Substitutions in a minibinder against Transport and Golgi organization protein 2

This site on Transport and Golgi organization protein 2 from Filarioidea posed a problem of mixed chemistry: nonpolar side chains lay among arginines, lysines and glutamates, so covering a greasy patch also meant accommodating nearby charges. All structures and binding outcomes described here were computed, and none was measured.

Target sequence: MCVTFMYVEHNPDAKYKLILLNNRDELLNRPTSTAKWENGILAGRDEKETIRGTWLCMNSAGRISNLLTITVPIHEMKSSSITRGVIPVDFVKSNKKPEEFCKLLTSTVNRYNAFQILCFQRNERDQYEVAGLTYQSEDNIEVTRYPPGIHGFSNSPSCEPFKKVQRGVDKVSDIIEEINTENLSEAEIIERLLQLATDKYQCFPDDQIKRRCGRSNELCKYRAAIFVRYPDGIPYGTRSHTIIIVDRNNRATYYEKSMETKTGKASEATWTEQIFHFNLS

Starting binder, 93 residues: VLKIIFFGDDIDSFEFTLAILKKRVSNASFDNDDEELAFLKEVIFYVEAIIDILQESDDDGEDNERKLELIEELEEFLDELEEEKEEVERRAQ

Folding the sequences together gives this model.
């Protein structure tokens, strides 16, 4: 289960035009490279797949894409599919506007298991536009344009949000208000977002999590937190945090904090940080 | 106390874990029904967790087929464990 929170601001007098936070949940020892520039794209990469796809990437023109899987019943899972991790790179490499890319992608979704993709691009007015494709099943394909404001996403369609998503949206709203009323440094903003990203409060019971996980309450409650941490016998959970901040002058900050463990135990893991600063072209 | 070590991130490692769990269940003995019930609940928790992890993973074609086959085996084992748990619950009443 993954989460993404975003704040998009169109007011040119605001300090920031985009703030994005992503938690990646995965097998703790799945081969993964930390974020780096590679062929003009800044991303962490899934090294288990030979394609070396990603869940979140950005280029120097400020094009961003984020992949979230959609949890579906086991009988709806395809045995013959390709990795969804190619899709974020495809958007970032393309010259398509977000909504246009998502509309074109609808003709090929049957190659993939269920997913949600978010696509970000600055328009001619130097504002971020955001569109997404939600593919739940052949009968449930939706392209959405997201207005400016605060939005949250997880492993369910946005019309069926997990309770933890609303909790995260509320916390982002508090952070944005603090930015507007205080003179927070970038480091202080990242600190606030990391406090949100490490929130272990389990928003359970949750009918949406129960419906999509379909397991005992004892297991499902771990998925109801923004920061997913199972007991050490289970090698799965939140293993990276990514924060993207674009200010009104189009200076980008890309921050990654990622876990490494050889044993698959979160209690023995080490966390490393990386930060990238660059001007968008 | 059930000590399971996951060393890998692939189907082979989960197949190995399933084999270990089956052997541990087959070989287990208990001083009383409360110990047996606690053990079965713990094994069920791990089996359910493996199914959830496999359900969430994004694998290419051939690995997806093996993944779905393994989930089926895990669900069969889960059914057996639930039946054993129900029997122990009956005995303990």
């Amino acid at each position: 289960m993954c989460v993404t929170f975003m704040y998009v601001e169109h007011n040119p007098d605001a300090k920031y035009k985009l703030i994005l936070l992503n938690n990646r949940d995965e097998l703790l020892n799945r081969p993964t490279s930390t974020a780096k520039w590679e062929n003009g794209i800044l991303a962490g990469r899934d090294e288990k797949e030979t394609i070396r796809g990603t869940w979140l990437c950005m280029n120097s023109a400020g094009r961003i894409s984020n992949l979230l899987t959609i949890t579906v019943p086991i009988h709806e899972m395809k045995s013959s599919s390709i990795t969804r991790g190619v899709i974020p790179v495809d958007f970032v490499k393309s010259n398509k506007k977000p909504e246009e890319f998502c509309k074109l992608l609808t003709s090929t979704v049957n190659r993939y298991n269920a997913f949600q993709i978010l696509c970000f691009q600055r328009n001619e007015r130097d504002q971020y536009e955001v569109a997404g494709l939600t593919y739940q099943s052949e009968d449930n394909i939706e392209v959405t344009r997201y207005p400016p404001g605060i939005h949250g996403f997880s492993n369910s369609p946005s019309c069926e949000p997990f309770k933890k998503v609303q909790r995260g949206v509320d916390k982002v709203s508090d952070i944005i208000e603090e930015i507007n009323t205080e003179n927070l440094s970038e480091a202080e903003i990242i600190e606030r977002l990391l406090q949100l990203a490490t929130d272990k409060y389990q928003c359970f019971p949750d009918d949406q999590i129960k419906r999509r996980c379909g397991r005992s309450n004892e297991l499902c409650k771990y998925r109801a937190a923004i920061f997913v941490r199972y007991p050490d016998g289970i090698p799965y959970g939140t293993r990276s945090h990514t924060i993207i901040i674009v200010d009104r002058n189009n200076r980008a900050t890309y921050y990654e904090k990622s876990m490494e463990t050889k044993t698959g135990k979160a209690s023995e893991a080490t966390w490393t940080e990386q930060i990238f600063h660059f001007n968008l072209s | 106390v059930l000590k399971i070590i996951f060393f890998g991130d692939d189907i082979d490692s989960f197949e190995f874990t399933l084999a270990i769990l089956k052997k541990r269940v087959s070989n287990a003995s208990f001083d009383n029904d409360d110990e047996e019930l606690a053990f079965l609940k713990e094994v069920i928790f791990y089996v359910e967790a493996i199914i959830d992890i496999l359900q969430e993973s994004d694998d290419d074609g051939e690995d997806n087929e093996r993944k779905l086959e393994l989930i089926e085996e895990l669900e069969e084992f889960l059914d057996e464990l639930e039946e054993e748990k129900e029997e122990v619950e009956r005995r303990a009443q």

Each variant carried substitutions in the binder and was compared with its parent, the best design at that point.

1. Changing phenylalanine 6 to tryptophan and aspartate 9 to lysine left predicted affinity about the same. Both loop positions lost contacts: Trp6 kept target Pro235 but left Gly233, while Lys9 kept target Asn29 but gave up Arg30 and a backbone hydrogen bond to Lys48. A new salt bridge from binder Asp63 to target Lys48 may have compensated.

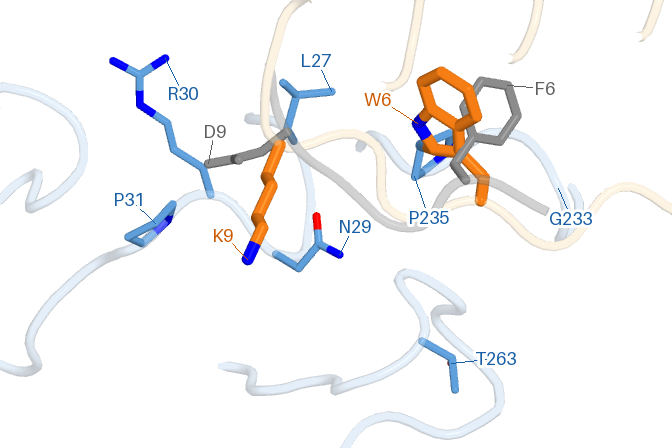
Phenylalanine 6 to tryptophan and aspartate 9 to lysine (old side chains gray, new orange), with target Asn29, Arg30 and Pro235 in blue. Throughout, dashed lines are the polar contacts of just the one model drawn; the text goes by what most predictions agree on, which may be fewer bonds.

2. Aspartate 59 to histidine with glutamate 65 to tyrosine was neither favored nor disfavored by the calculation. Loop residue 59 lost a salt bridge to target Lys48 but also escaped the like charge of target Glu49, perhaps an even trade. Position 65, in helix 3, only grazed target Ser79 with either side chain.

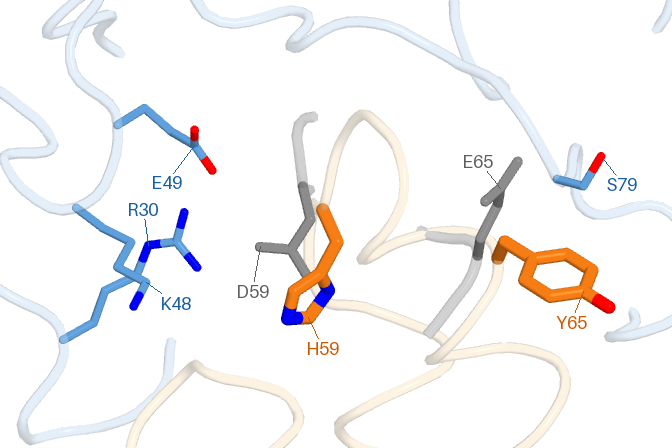
Aspartate 59 to histidine and glutamate 65 to tyrosine, with target Lys48, Glu49 and Ser79.

3. With aspartate 59 to glutamate and glutamate 65 to aspartate, predicted affinity held level. Despite keeping its charge, Glu59 lost the bridge to target Lys48, along with the repulsion from Glu49. Binder Asp65 remained at the fringe, near target Ser79 and Ser80.

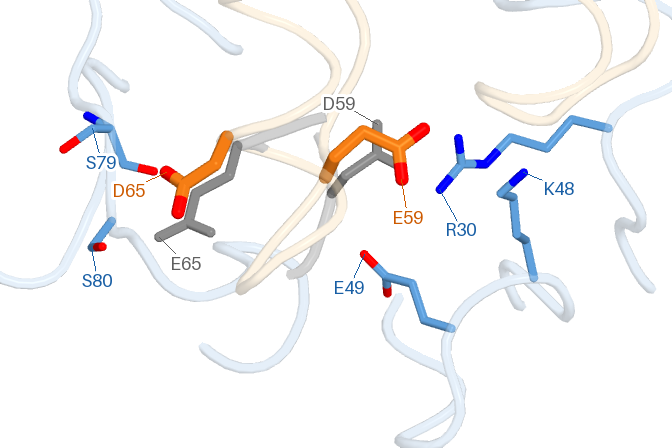
Aspartate 59 to glutamate and glutamate 65 to aspartate, with target Lys48, Ser79 and Ser80.

4. Aspartate 9 to glutamate with glutamine 55 to glutamate was disfavored by the calculation. In helix 2, Gln55 had hydrogen-bonded to the backbone of target Val72 and rested against Ile74 and Met77; Glu55 exchanged these for a salt bridge to target Arg215. Binder Glu9 reached target Leu27 but lost Lys48. A charge beside the nonpolar pair may have been costly, though neither substitution was isolated.

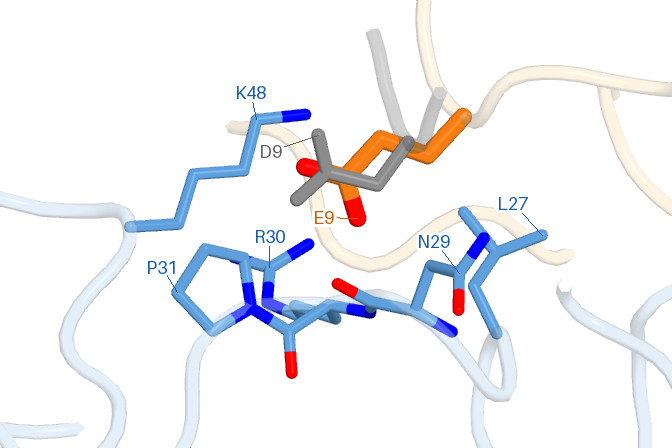
Aspartate 9 to glutamate, with target Leu27, Asn29 and Arg30.

5. After glutamine 55 to isoleucine and aspartate 60 to isoleucine, the design was about as likely to bind, by the model. Ile55 lost the hydrogen bond to target Val72 but still covered Ile74 and Met77, suggesting that nonpolar contact could suffice. Loop residue 60 shed its repulsion from target Glu49 while making little contact.

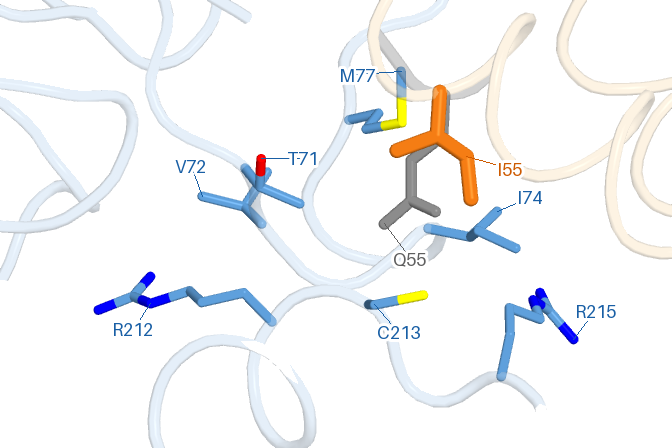
Glutamine 55 to isoleucine, with target Val72, Ile74 and Met77.

6. With aspartate 9 to alanine and aspartate 59 to tyrosine, predicted affinity rose, and this variant became the parent. Ala9 retained only target Arg30. Tyr59 lay against target Lys48, replacing the salt bridge, and binder Ser57 gained a hydrogen bond to target Glu26. A neutral ring plausibly suited the lysine's hydrocarbon stem without repelling target Glu49, but either substitution could have contributed.

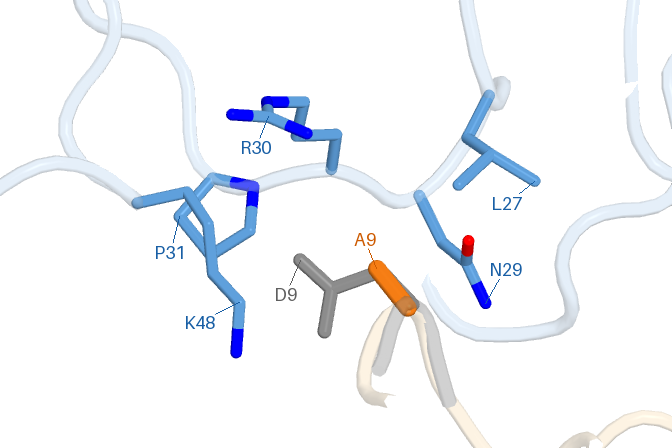
Aspartate 9 to alanine, with target Asn29, Arg30 and Lys48.

7. Phenylalanine 6 to tyrosine with alanine 49 to glutamate was strongly disfavored by the calculation. The binder could not be placed reliably, leaving no new contacts to interpret. In the parent, both Phe6 and Ala49 of helix 2 touched target Ile234, so burying a carboxylate or hydroxyl there was a possible cause.

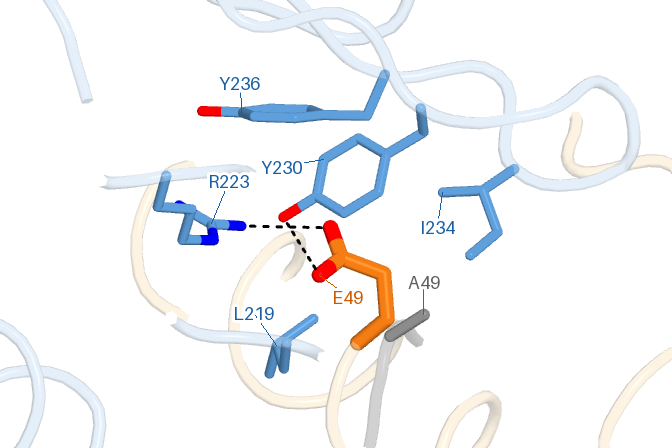
Alanine 49 to glutamate, with target Leu219, Tyr230 and Ile234.

8. Phenylalanine 6 to tryptophan with aspartate 60 to serine made no clear difference to predicted affinity. Trp6 kept target Pro235 and traded Gly233 and Ile234 for Thr263. Ser60 replaced repulsion from target Glu49 with a hydrogen bond, a chemically sensible exchange that brought no net gain in this pairing.

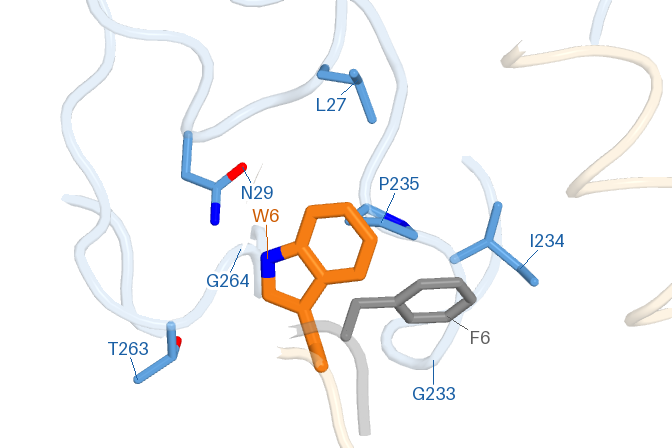
Phenylalanine 6 to tryptophan, with target Ile234, Pro235 and Thr263.

9. On changing phenylalanine 45 to arginine and glutamate 65 to glutamine, predicted affinity fell. From helix 2, the Phe45 ring had spanned target Glu218, Leu219, Tyr222, Pro231 and Ile234; arginine merely brushed Glu218 and Leu219. Since binder position 65 stayed peripheral and had tolerated other residues, the lost ring was the likelier cause.

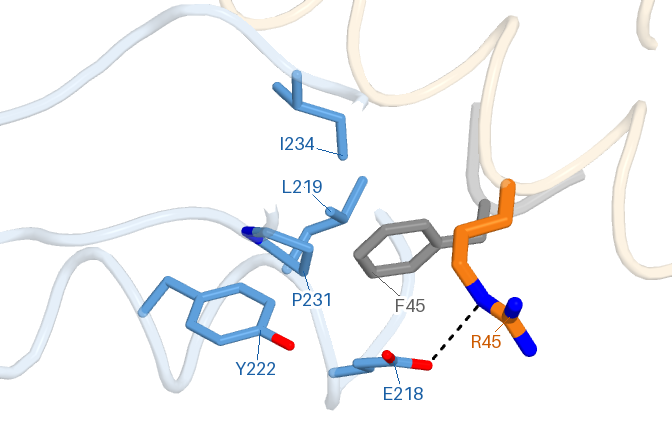
Phenylalanine 45 to arginine, with target Leu219, Tyr222 and Ile234.

10. Glutamine 55 to arginine with serine 57 to methionine made the design less likely to bind, by the model. Arg55 preserved hydrogen bonds to the target backbone at Val72 and Arg212. Loop residue Met57 touched target Leu27 and Arg30 but forfeited the hydrogen bond to Glu26, and binder Asp52 lost its salt bridge to target Arg223. These polar losses may have outweighed the added packing.

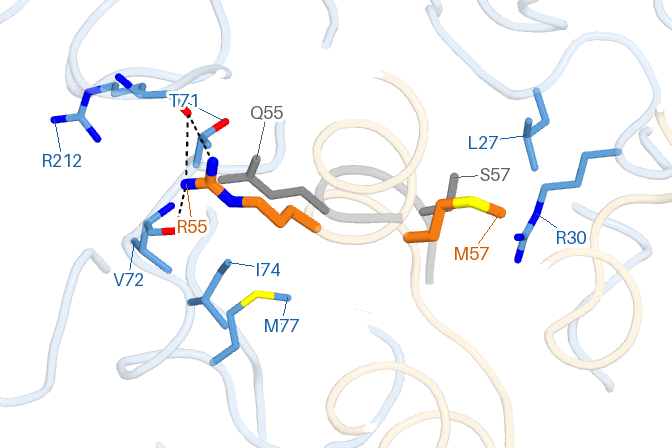
Glutamine 55 to arginine and serine 57 to methionine, with target Leu27, Val72 and Arg212.

11. With alanine 49 to tryptophan and serine 57 to lysine, predicted affinity fell sharply. Trp49 reached beyond target Ile234 to Leu27, Leu219, Tyr230, Pro235 and Tyr236, and Lys57 formed a salt bridge with target Glu26. However, binder Phe6, Phe45 and Asp52 each lost a contact. The bulky indole may have displaced its neighbors, although the contacts did not account for so large a fall.

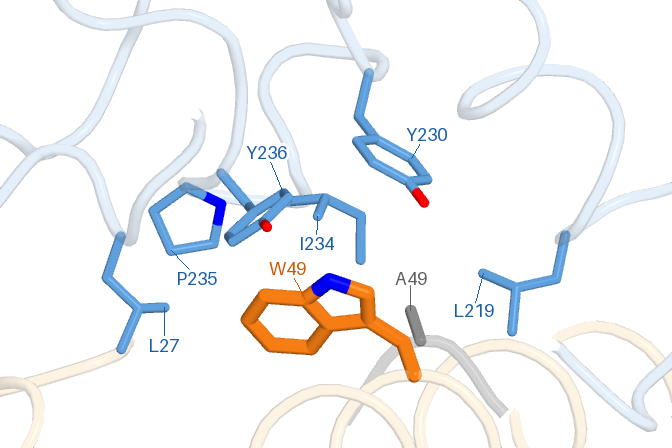
Alanine 49 to tryptophan, with target Leu219, Ile234 and Tyr236.

12. Alanine 49 to valine with glutamate 56 to asparagine left predicted affinity essentially unchanged. Val49 sat against target Ile234 as alanine had. In helix 2, Asn56 kept the hydrogen bond to target Thr71 but lost the salt bridge to Arg223, suggesting that this position did not need a charge.

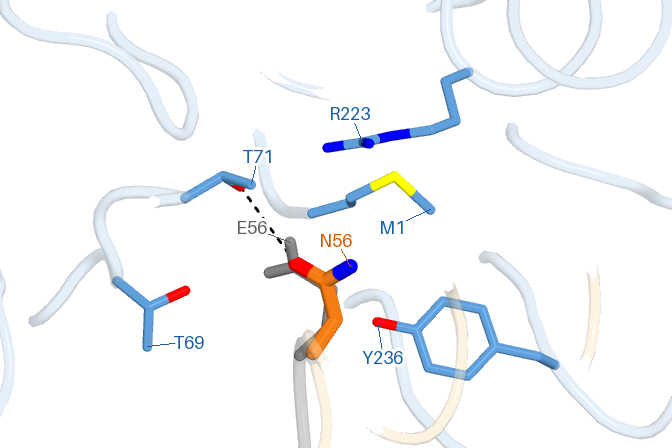
Glutamate 56 to asparagine, with target Thr71, Arg223 and Tyr236.

13. Aspartate 60 to lysine with isoleucine 71 to phenylalanine made binding much less likely, by the model. Lys60 still touched target Glu49, and Phe71 in helix 3 still met target Ile74, so the local contacts explained little. Elsewhere, binder Phe14, Ser57 and Asp58 lost interactions with target Leu27, Glu26 and Arg30, respectively, which suggested a wider shift.

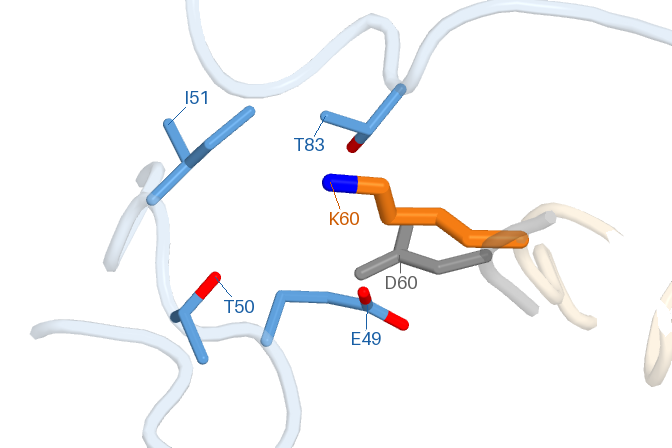
Aspartate 60 to lysine, with target Glu49 and Thr83.

14. Phenylalanine 6 to tryptophan with tyrosine 59 to arginine was disfavored by the calculation. Trp6 kept the parent's contacts and added a hydrogen bond to the backbone of target Gly233. Arg59 left target Lys48 and brought positive charge near Arg30. Because Trp6 had been tolerated earlier, the arginine was the more plausible liability.

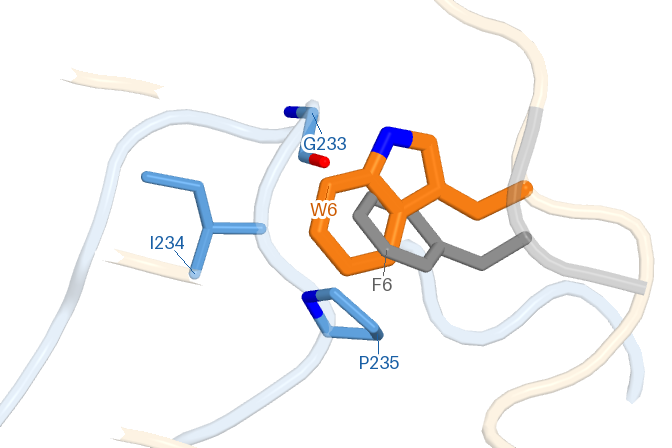
Phenylalanine 6 to tryptophan, with target Gly233, Ile234 and Pro235.

15. After aspartate 58 to asparagine and lysine 67 to histidine, predicted affinity fell. Loop residue Asn58 kept the backbone hydrogen bond to target Arg30 but lost the salt bridge to Arg84. Position 67, in helix 3, lost only a glancing contact with target Met77, so the missing carboxylate probably mattered more.

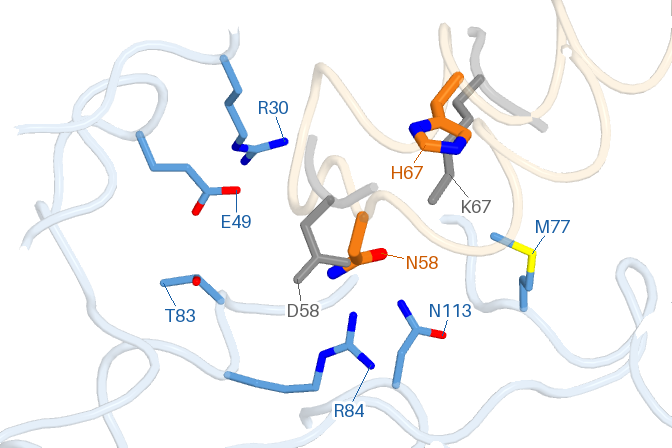
Aspartate 58 to asparagine and lysine 67 to histidine, with target Arg30, Met77 and Arg84.

16. Glycine 8 to glutamine with phenylalanine 45 to leucine was less likely to bind, by the model. Loop position 8 scarcely reached target Asn29 either way. Leu45 held target Glu218 and Leu219 but missed Tyr222, Pro231 and Ile234. Hydrophobicity without the ring's reach appeared insufficient, though losing glycine's flexibility could also have mattered.

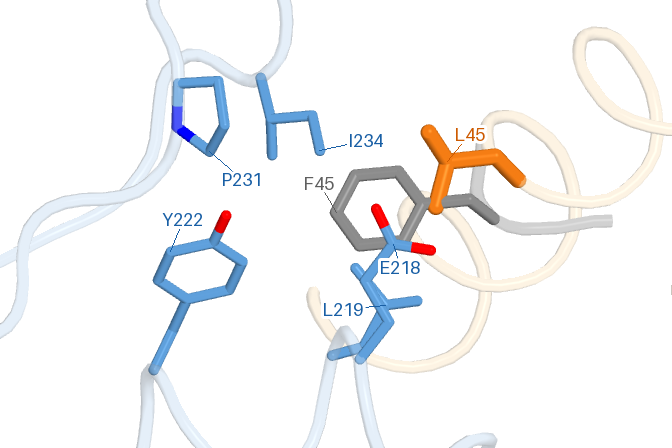
Phenylalanine 45 to leucine, with target Leu219, Tyr222 and Pro231.

17. With alanine 9 to valine and glutamate 56 to serine, predicted affinity rose, and both substitutions were kept. The branched Val9 added target Leu27, Asn29 and Lys48 to the Arg30 contact. Ser56 gave up target Thr71, stayed against Tyr236, and replaced the Arg223 salt bridge with a hydrogen bond. Fuller loop packing and less buried charge were both plausible, and their effects were not separated.

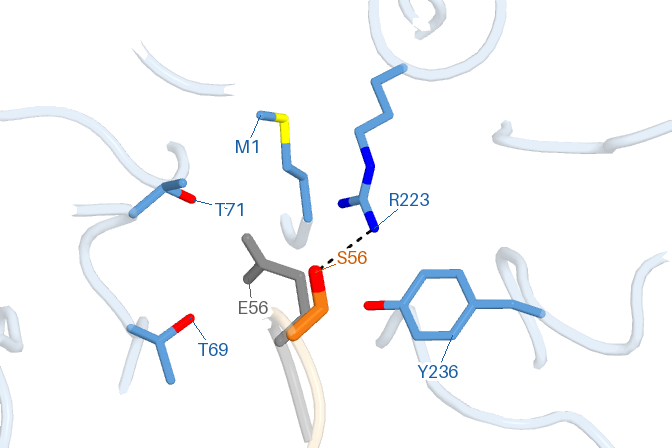
Glutamate 56 to serine, with target Thr71, Arg223 and Tyr236.

Variant 17 was the best overall, with predicted affinity far above that of the start and a confidently modelled interface. Its net substitutions were aspartate 9 to valine, glutamate 56 to serine and aspartate 59 to tyrosine.

Final binder: VLKIIFFGVDIDSFEFTLAILKKRVSNASFDNDDEELAFLKEVIFYVEAIIDILQSSDYDGEDNERKLELIEELEEFLDELEEEKEEVERRAQ

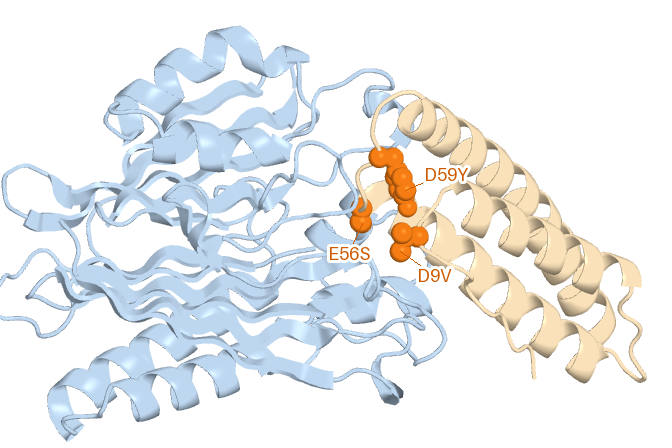
The final complex, with the target pale blue, the binder pale orange and side chains differing from the start as orange spheres.

The predictions favored a nonpolar core on binder helix 2: an aromatic ring at 45 spanning target Leu219, Tyr222 and Ile234, and a small residue, alanine or valine, at 49. Beside it, binder position 6 accepted phenylalanine or tryptophan against target Pro235. Favored designs kept acids at 52 and 58, facing target Arg223 and Arg84, and serine at 57, facing target Glu26. Neutral side chains suited other binder positions: valine at 9, glutamine or isoleucine at 55, serine at 56 and tyrosine at 59.

The predictions argued against bulk or charge at 49, losing the ring at 45, charge at 55, long side chains at 57, neutralizing 58, arginine at 59, and lysine at 60 combined with phenylalanine at 71. Because substitutions came in pairs, each single-position preference remained an inference.